The target was a DNA-binding response regulator from Gammaproteobacteria, or possibly a single domain of it. Its binding site spanned helices, strands and loops, where a group of hydrophobic side chains lay among several charged ones.

The target sequence: MVKARILIIEDDLEISRLTAMYLEAENYETKIVNDGLLAIDTIKRYQPDLIILDLMLPGLDGIEICKQSRCFYFSPILVLTACADDMSEVSLLKLGADDYLTKPIHGSAH

The starting binder, a nanobody: QVQLVESGGGLVQVGGSLRLSCVVSGSIHSLALMGWYRQAPGKRREMVADILGTSYAHYAGSVKGRFTISRDNAKKTSYLQMNNVKPEDTGVYYCRLFFLNEYWGQGTQVTVSS

The predicted pose of the binder on its target:
């Protein structure tokens, strides 16, 4: 019945929870990882159809997560960043990220 | 405030192609779900396609392989490319934007003639 299985890799507990609620309302199944150190193992165990990835994570940076995951994960990765850094954007595309979106600076969406 | 304006509807021959556009005015969240729905006379509104980000799209079974949804975040625009159209594709096509709140456009008529 679900449209897809989405892994949300986001350290902010409020943002990750709201993102999950929004996606679940649209018939996605979600799983949240708040600590980048858990990201690779969770990708392997959960087998998501799509990853939403925040670059600013404790433990392991988002560029490294993209690089390591692309050794075994070939479904889409949607990357979010708080900063429109042209160099980071180019690096992520070279590492196989499928989409690059600027993270909203506002608090939770209502 | 958020407003959605559809364009590109009209008359198209069976087997032909048509491209619908939906321009969003106002702020949109980058993770907002953009989509297209349609309603034929006497029928309920049904999902045609939606897209999360610029790359993760879903389609109704009746349009898969014939229609393509895309999104240009810089232009705040969603597109629905309708190829190999059939008479059952006739209806009013509505653009939808969803991120916690739901927004709809006014609709654009698509009529498939033989």
């Amino acid at each position: 019945m679900v449209k897809a299985r989405i892994l949300i890799i986001e350290d902010d507990l409020e943002i990750s929870r709201l993102t999950a609620m929004y996606l679940e309302a649209e018939n996605y199944e979600t799983k949240i990882v708040n600590d980048g150190l858990l990201a690779i193992d969770t990708i392997k165990r959960y087998q998501p159809d799509l990853i939403i990835l925040d670059l600013m994570l404790p433990g392991l940076d988002g560029i490294e997560i993209c690089k390591q995951s692309r050794c075994f994960y070939f479904s889409p990765i949607l990357v979010l960043t708080a900063c429109a850094d042209d160099m980071s954007e180019v690096s992520l595309l070279k590492l196989g990220a499928d989409d690059y979106l600027t993270k909203p600076i506002h608090g939770s969406a209502h | 405030q958020v407003q959605l304006v559809e364009s590109g509807g009209g008359l198209v021959q069976v087997g032909g192609s048509l491209r619908l556009s939906c321009v969003v005015s106002g702020s949109i969240h980058s993770l907002a779900l953009m989509g297209w729905y349609r309603q034929a006379p006497g029928k309920r509104r049904e999902m045609v396609a939606d897209i999360l980000g610029t790359s993760y799209a879903h389609y109704a079974g009746s349009v898969k392989g014939r229609f393509t949804i895309s999104r240009d975040n810089a232009k705040k625009t969603s597109y629905l490319q309708m190829n190999n159209v059939k008479p059952e594709d006739t209806g009013v096509y509505y653009c939808r934007l969803f991120f916690l709140n739901e927004y709809w456009g006014q609709g654009t008529q698509v009529t498939v003639s033989s």

Residues were numbered sequentially along each chain, not by an antibody scheme. All structures and changes in binding here were computed predictions, and none was observed in an experiment.

At the start, the nanobody's first binding loop, CDR1, lay against target Y22, I52 and L101. CDR2 reached from target K3 to D99, and CDR3 met target Y22 and E26. Each candidate was made from the best design so far, the baseline, and compared with it.

## Candidate 1: G53R

The substitution G53R, in CDR2, was inferior by the score. The glycine had only grazed target L78, D99 and L101. An arginine might have paired with the aspartate, but the candidate could not be placed reliably on the target, so no contacts explained the result. The starting design remained the baseline.

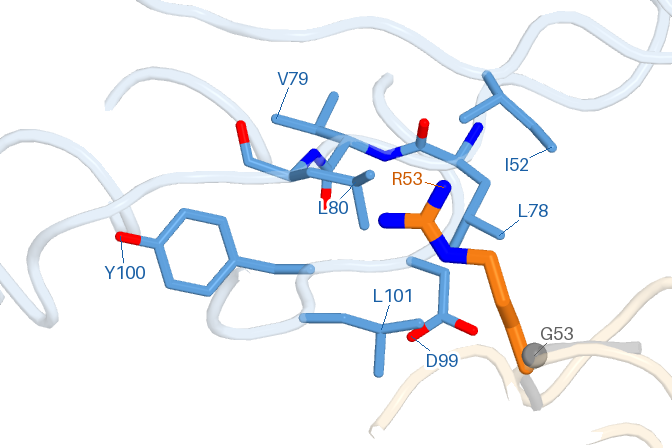
G53R is overlaid on the baseline pose near target L78, D99 and L101, with the old residue in gray, the new in orange and the target's in blue. Each close-up shows one of several predicted models, with close polar atoms joined by dashes; the description keeps to bonds found in a majority of the models.

## Candidate 2: Y56L

Y56L, also in CDR2, was superior by the score and became the baseline. The tyrosine had rested against target A4, Y28, L50 and P76. Leucine kept A4 and L50 and reached the strand residue I6. Meanwhile, binder S55 met target P76, and binder N73 gained a hydrogen bond to target D99. The smaller, branched side chain may have settled more easily into this hydrophobic patch.

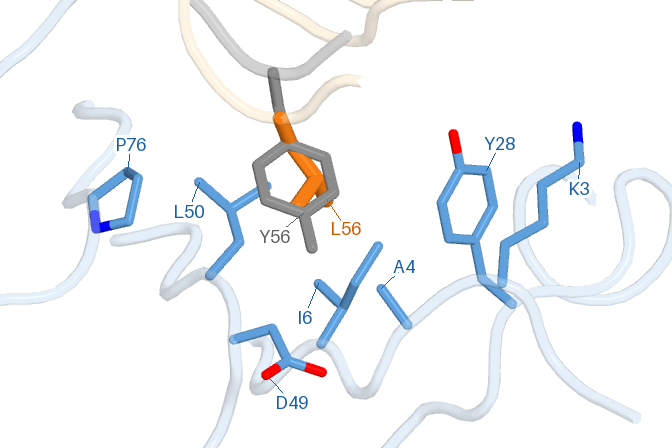
Y56L is shown with target A4, I6, Y28, L50 and P76.

## Candidate 3: R96Y

With R96Y in CDR3, the design was far inferior by the score and was set aside. The arginine had formed a salt bridge with E26 on a target helix. Tyrosine had no positive charge to offer, and no dependable pose emerged. Losing the charge pair was a plausible cause, although the bulky ring could also have contributed.

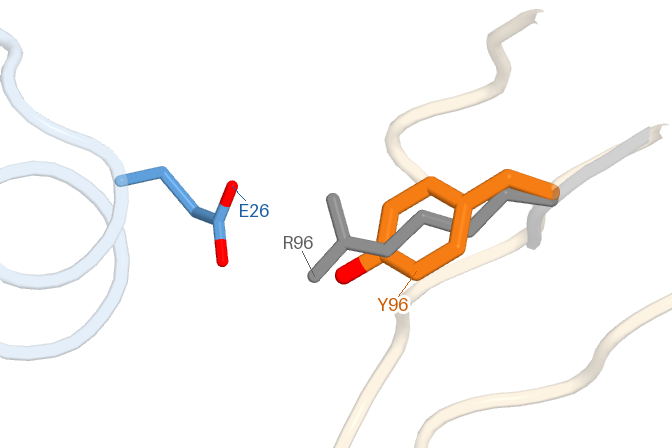
R96Y is overlaid on the baseline pose beside target E26.

## Candidate 4: L33I

L33I, in CDR1, proved superior by the score and was carried forward. Leucine had touched target E26 while its backbone hydrogen-bonded to target Y22. Isoleucine lay against both, but that hydrogen bond disappeared, as did the one from binder N73 to target D99. Branching closer to the backbone perhaps improved the fit enough to outweigh those losses.

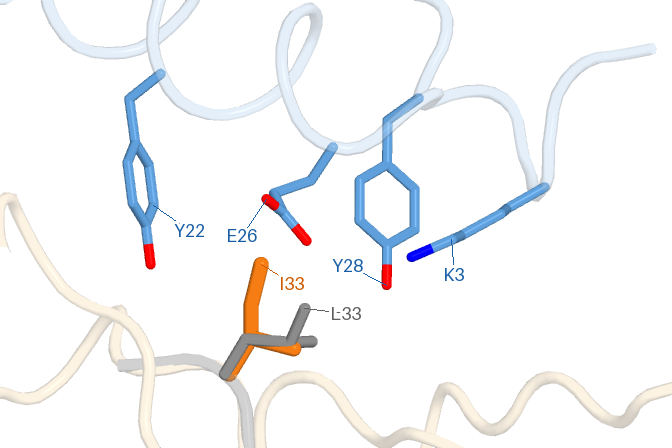
L33I appears alongside target Y22 and E26.

## Candidate 5: R96G

By the score, R96G was inferior, and the baseline stood. Glycine made no lasting contact with the target, so the salt bridge to E26 was gone. Binder F98 also stopped packing against target Y22 and E26. With both a large and a tiny replacement faring poorly, the arginine seemed to matter for its charge, and possibly for steadying CDR3.

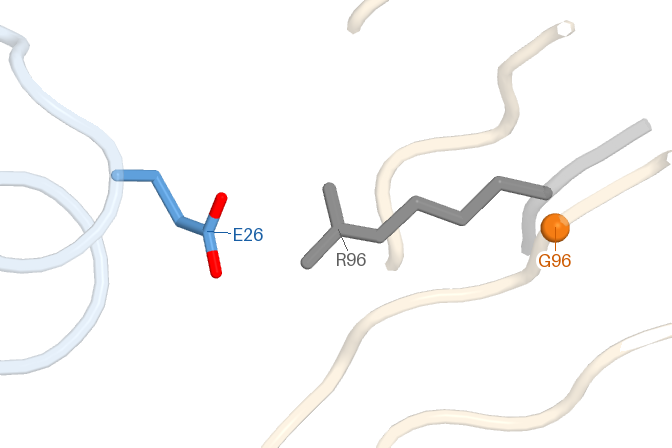
R96G is shown next to target E26.

## Candidate 6: S30D/L52E/T54D

The combination S30D/L52E/T54D was far inferior by the score and was dropped. In CDR1, S30 had touched target L101 and hydrogen-bonded to the backbone of T102. In CDR2, L52 had packed against target L23 and L50, and binder T54 had hydrogen-bonded to target D99.

The candidate had no trustworthy pose. Burying a carboxylate among leucines is costly, and placing one beside an aspartate invites repulsion. Either could have hurt, but the three effects could not be separated.

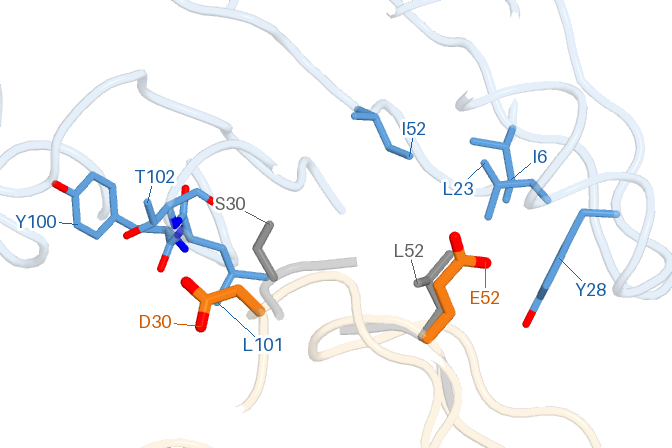
L52E and S30D are overlaid on the baseline pose near target L23, L101 and T102.

## Candidate 7: S55V/L100G

S55V/L100G came out superior by the score, giving a new baseline. In CDR2, valine lay against target P76, just as serine had. In CDR3, position 100 only brushed target Y22, before and after, while elsewhere binder L56 lost touch with target I6. A nonpolar valine may have suited the proline ring better, but the contacts did not clearly explain the gain or assign it to either substitution.

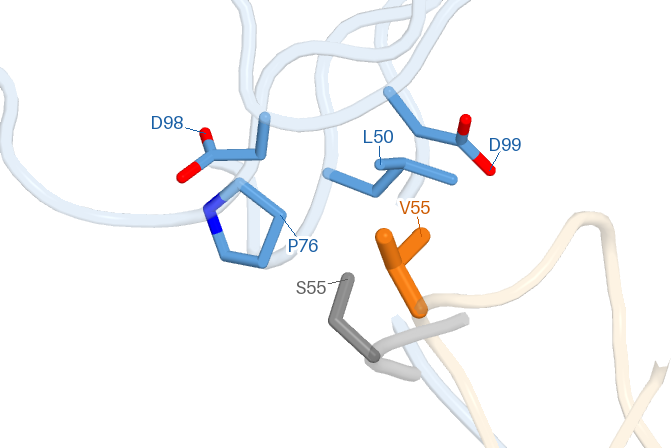
S55V is shown with target L50, P76 and D98.

## Candidate 8: T54K

T54K, in CDR2, was about level with the baseline by the score, so threonine stayed. Lysine preserved the packing and the backbone hydrogen bond with target D99, and replaced threonine's other hydrogen bond with a salt bridge. Binder S30 gained a hydrogen bond to the backbone of target T102, and binder L56 reached target Y28. The cost of restraining and partly desolvating a lysine may have cancelled these additions.

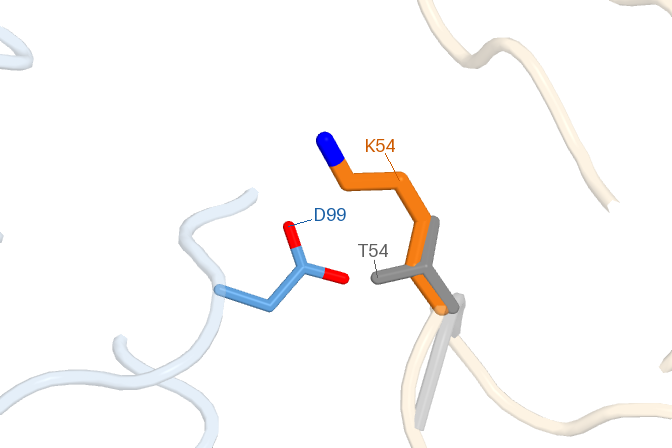
T54K appears beside target D99.

## Candidate 9: G53R/H58N/F99M

Together, G53R/H58N/F99M were superior by the score, and all three entered the baseline. Where glycine had made only glancing contact, R53 formed a salt bridge with target D99, hydrogen-bonded to the backbone of Y100, and lay along L78 and L101. Binder N58 kept the histidine's contact with target K3. In CDR3, M99 merely skimmed target Y22, whereas phenylalanine had packed against both T19 and Y22.

The surroundings shifted too. Binder H29 and L31 gained packing against target Y22, as did binder D50 against target K3. Binder L31 lost target I52 and L80, and binder L52 lost target L50.

The arginine's contacts offered a tempting explanation, yet G53R alone had been inferior in the starting design. Its value apparently depended on its companions, on the substitutions kept in between, or on both.

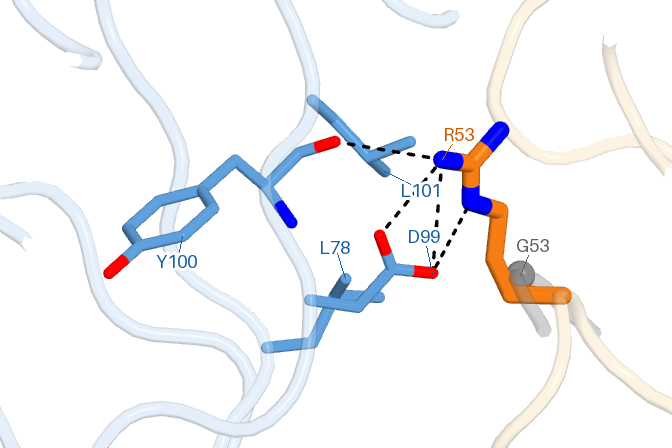
G53R is shown with target L78, D99, Y100 and L101.

## Candidate 10: S30G

The CDR1 substitution S30G was superior by the score and was kept. Serine had rested on target L101, which glycine scarcely reached. Binder H29 lost its packing with target Y22, and binder R53 with target L78, but binder D50 was no longer close to the like-charged target E26. A more flexible loop may have allowed a shift that eased this repulsion, though the contacts left the cause uncertain.

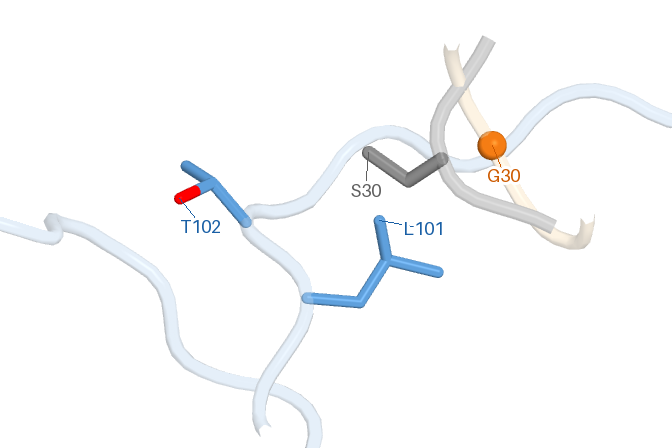
S30G appears near target L101 and T102.

## Candidate 11: I33L/V55Y/L56D

I33L/V55Y/L56D left the design far inferior by the score, and the baseline was unchanged. Binder I33 had touched target E26, and binder V55 had lain against target L50, P76 and D98. Binder L56 had nestled among target A4, I6, Y28, D49 and L50.

No reliable placement was found. An aspartate in that largely hydrophobic patch, next to target D49, was a likely liability. However, tyrosine also added bulk at position 55, and I33L undid an earlier gain.

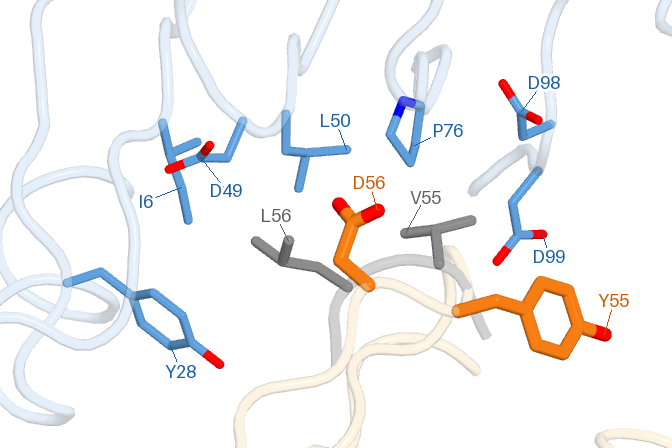
L56D and V55Y are overlaid on the baseline pose near target D49, L50, P76 and D98.

## Candidate 12: L52F/N58D

The CDR2 pair L52F/N58D was inferior by the score and was not retained. Leucine had touched only target L23, while phenylalanine also reached target L50, I52 and L78. Binder D58 still met target K3, but formed no salt bridge.

Binder H29 and R53 regained their packing with target Y22 and L78, respectively. Against that, binder T54 lost a hydrogen bond to target D99, binder V55 left target D98, and binder D50 again approached target E26. The larger ring may have gained its contacts by displacing its neighbors, although N58D could have shared the blame.

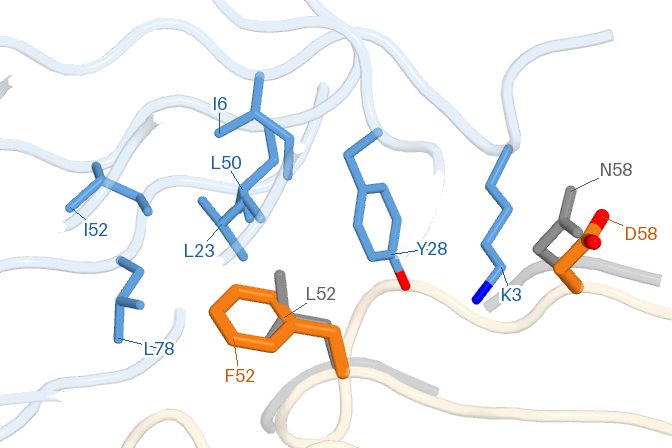
L52F and N58D are shown with target K3, L23, L50, I52 and L78.

## Candidate 13: L31F

L31F, in CDR1, was essentially tied with the baseline by the score, and leucine remained. Both residues made a backbone hydrogen bond to target Y22 and packed against target Y22, I52 and L101. Phenylalanine extended to target T19, L78, L80 and I105, and binder R53 gained contact with target L101. There seemed to be room for a ring, but filling it brought no clear gain in predicted binding.

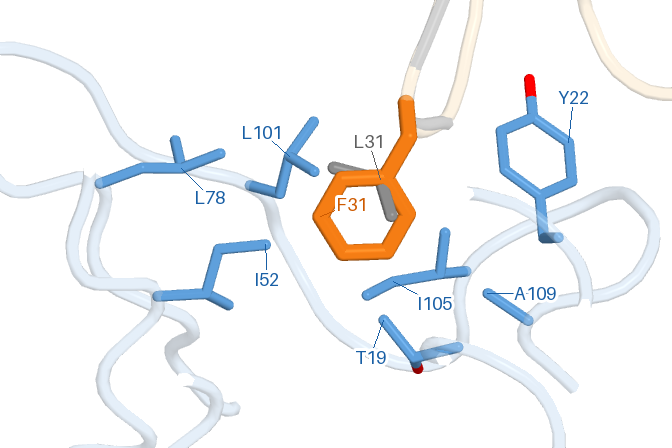
L31F appears among target T19, Y22, I52, L78, L101 and I105.

## Candidate 14: L31I/L52T/L56G

By the score, L31I/L52T/L56G was far inferior, so all three leucines stayed. They had covered much of the target's hydrophobic surface: position 31 at target Y22, I52 and L101, position 52 at L23, and position 56 around I6 and L50. The candidate's pose was uncertain. Shrinking two side chains and reshaping the third probably removed too much packing, though no single loss was isolated.

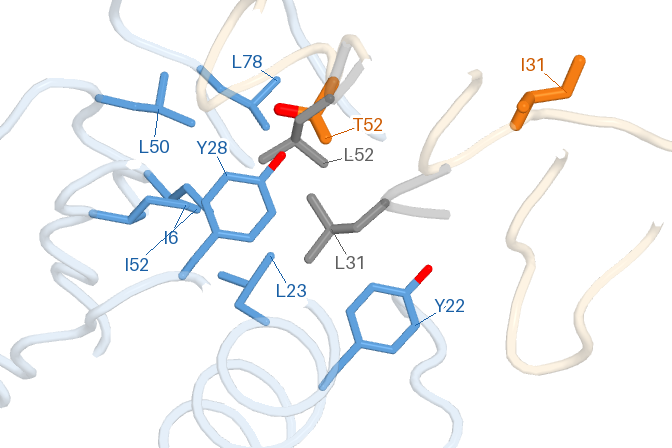
L31I and L52T are overlaid on the baseline pose near target Y22, L23 and I52.

## Candidate 15: I33P/L56F

I33P/L56F was far inferior by the score and was discarded. Isoleucine had contacted target E26, and leucine had occupied the patch around target I6, Y28 and L50. The new design could not be positioned with confidence. Proline may have distorted CDR1, and phenylalanine restored an aromatic ring where leucine had already outperformed tyrosine. Either or both could have been responsible.

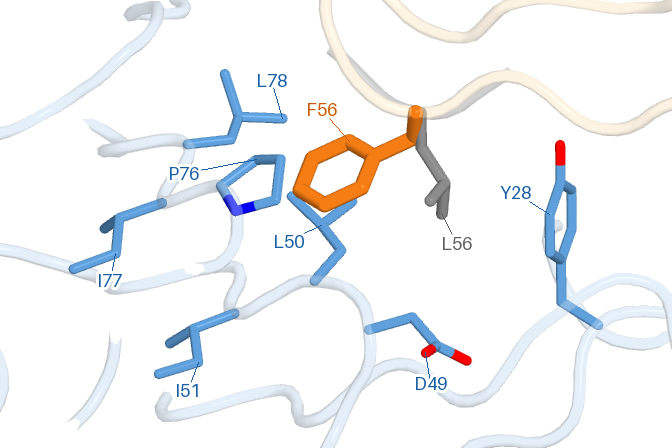
L56F is overlaid on the baseline pose near target Y28, D49, L50 and P76.

## Candidate 16: R53G/V55S/M99F

R53G/V55S/M99F, which restored three starting residues, was far inferior by the score, and the baseline held. Glycine gave up the salt bridge to target D99 and the hydrogen bond to the backbone of Y100. Serine kept target P76 but lost L50 and D98. Phenylalanine recovered its packing against target Y22, while binder L31 lost its own, and binder L56 withdrew from target Y28 and D49. Binder D50 also moved near target E26 again.

These losses suggested that the interface had come to rely on the remodelled CDR2, without showing which reversal cost most.

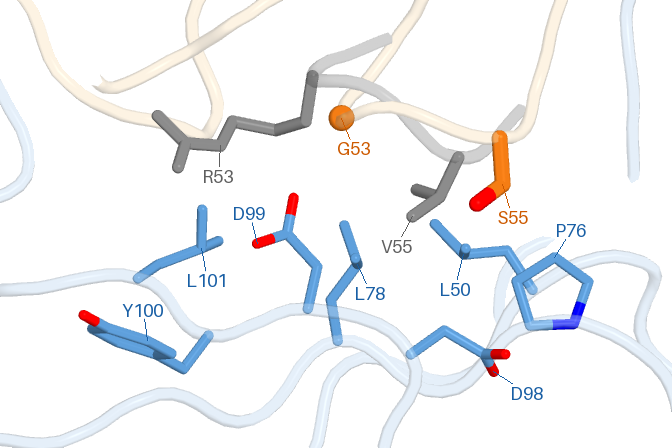
V55S and R53G are shown with target L50, P76, D98, D99 and Y100.

## Candidate 17: L31R

The single substitution L31R was far inferior by the score and was not kept. Leucine had sat against target Y22, I52 and L101, and with arginine no convincing pose appeared. Because phenylalanine had been tolerated here, size alone seemed a less likely problem than putting a charge in hydrophobic surroundings.

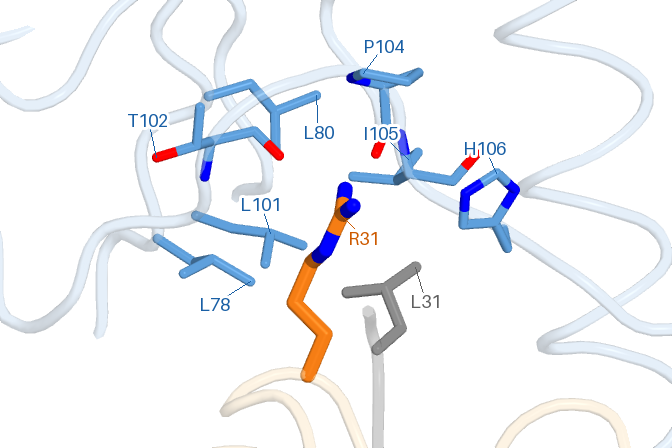
L31R is overlaid on the baseline pose near target L78, L80, L101 and I105.

## The resulting design and its lessons

The best design overall was candidate 10, which was far superior to the start by the score and had a confidently predicted interface. It carried S30G/L33I/G53R/S55V/Y56L/H58N/F99M/L100G.

Its sequence: QVQLVESGGGLVQVGGSLRLSCVVSGSIHGLAIMGWYRQAPGKRREMVADILRTVLANYAGSVKGRFTISRDNAKKTSYLQMNNVKPEDTGVYYCRLFMGNEYWGQGTQVTVSS

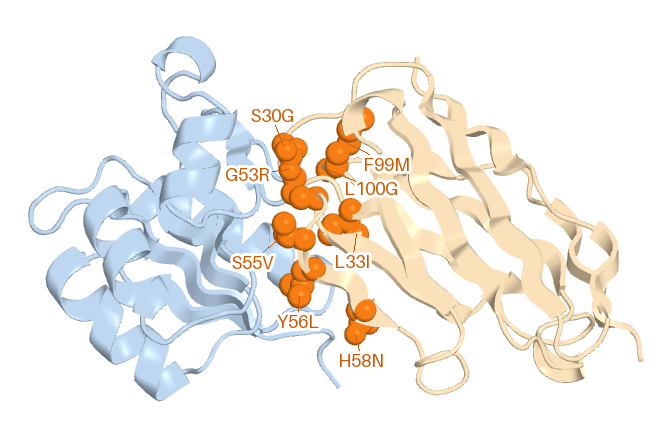
The whole final complex is shown with the target in pale blue, the binder in pale orange and the side chains that differ from the start as orange spheres.

So what did this target want from a binder? First, the predictions favored hydrophobic side chains of moderate size. Binder L31 covered target Y22, I52 and L101, with phenylalanine an equal alternative. Binder L52 met target L23, while binder V55 and L56 covered the surface around target L50. Leucine was preferred to tyrosine at position 56, and isoleucine to leucine at position 33. Binder F98 lay against target Y22 and E26, though it was never varied.

Second, they favored complementary charges and hydrogen bonds around that packing. Binder R96 paired with target E26, and both replacements weakened predicted binding. Binder D50, also never varied, paired with target K3. Target D99 took a hydrogen bond from binder T54, where lysine did about as well, and a salt bridge from binder R53, which was favored only alongside other substitutions. Binder positions 30 and 100 could do without a side chain.

Finally, the predictions argued against removing binder R96 or putting arginine at position 31. Less directly, since the substitutions came in groups, they disfavored acids at positions 52, 54 and 56, proline at 33, and shrinking or enlarging the CDR2 leucines. Extra contacts alone did not ensure better predicted binding, and the favored design combined well-fitted hydrophobic side chains with arginines facing target E26 and D99.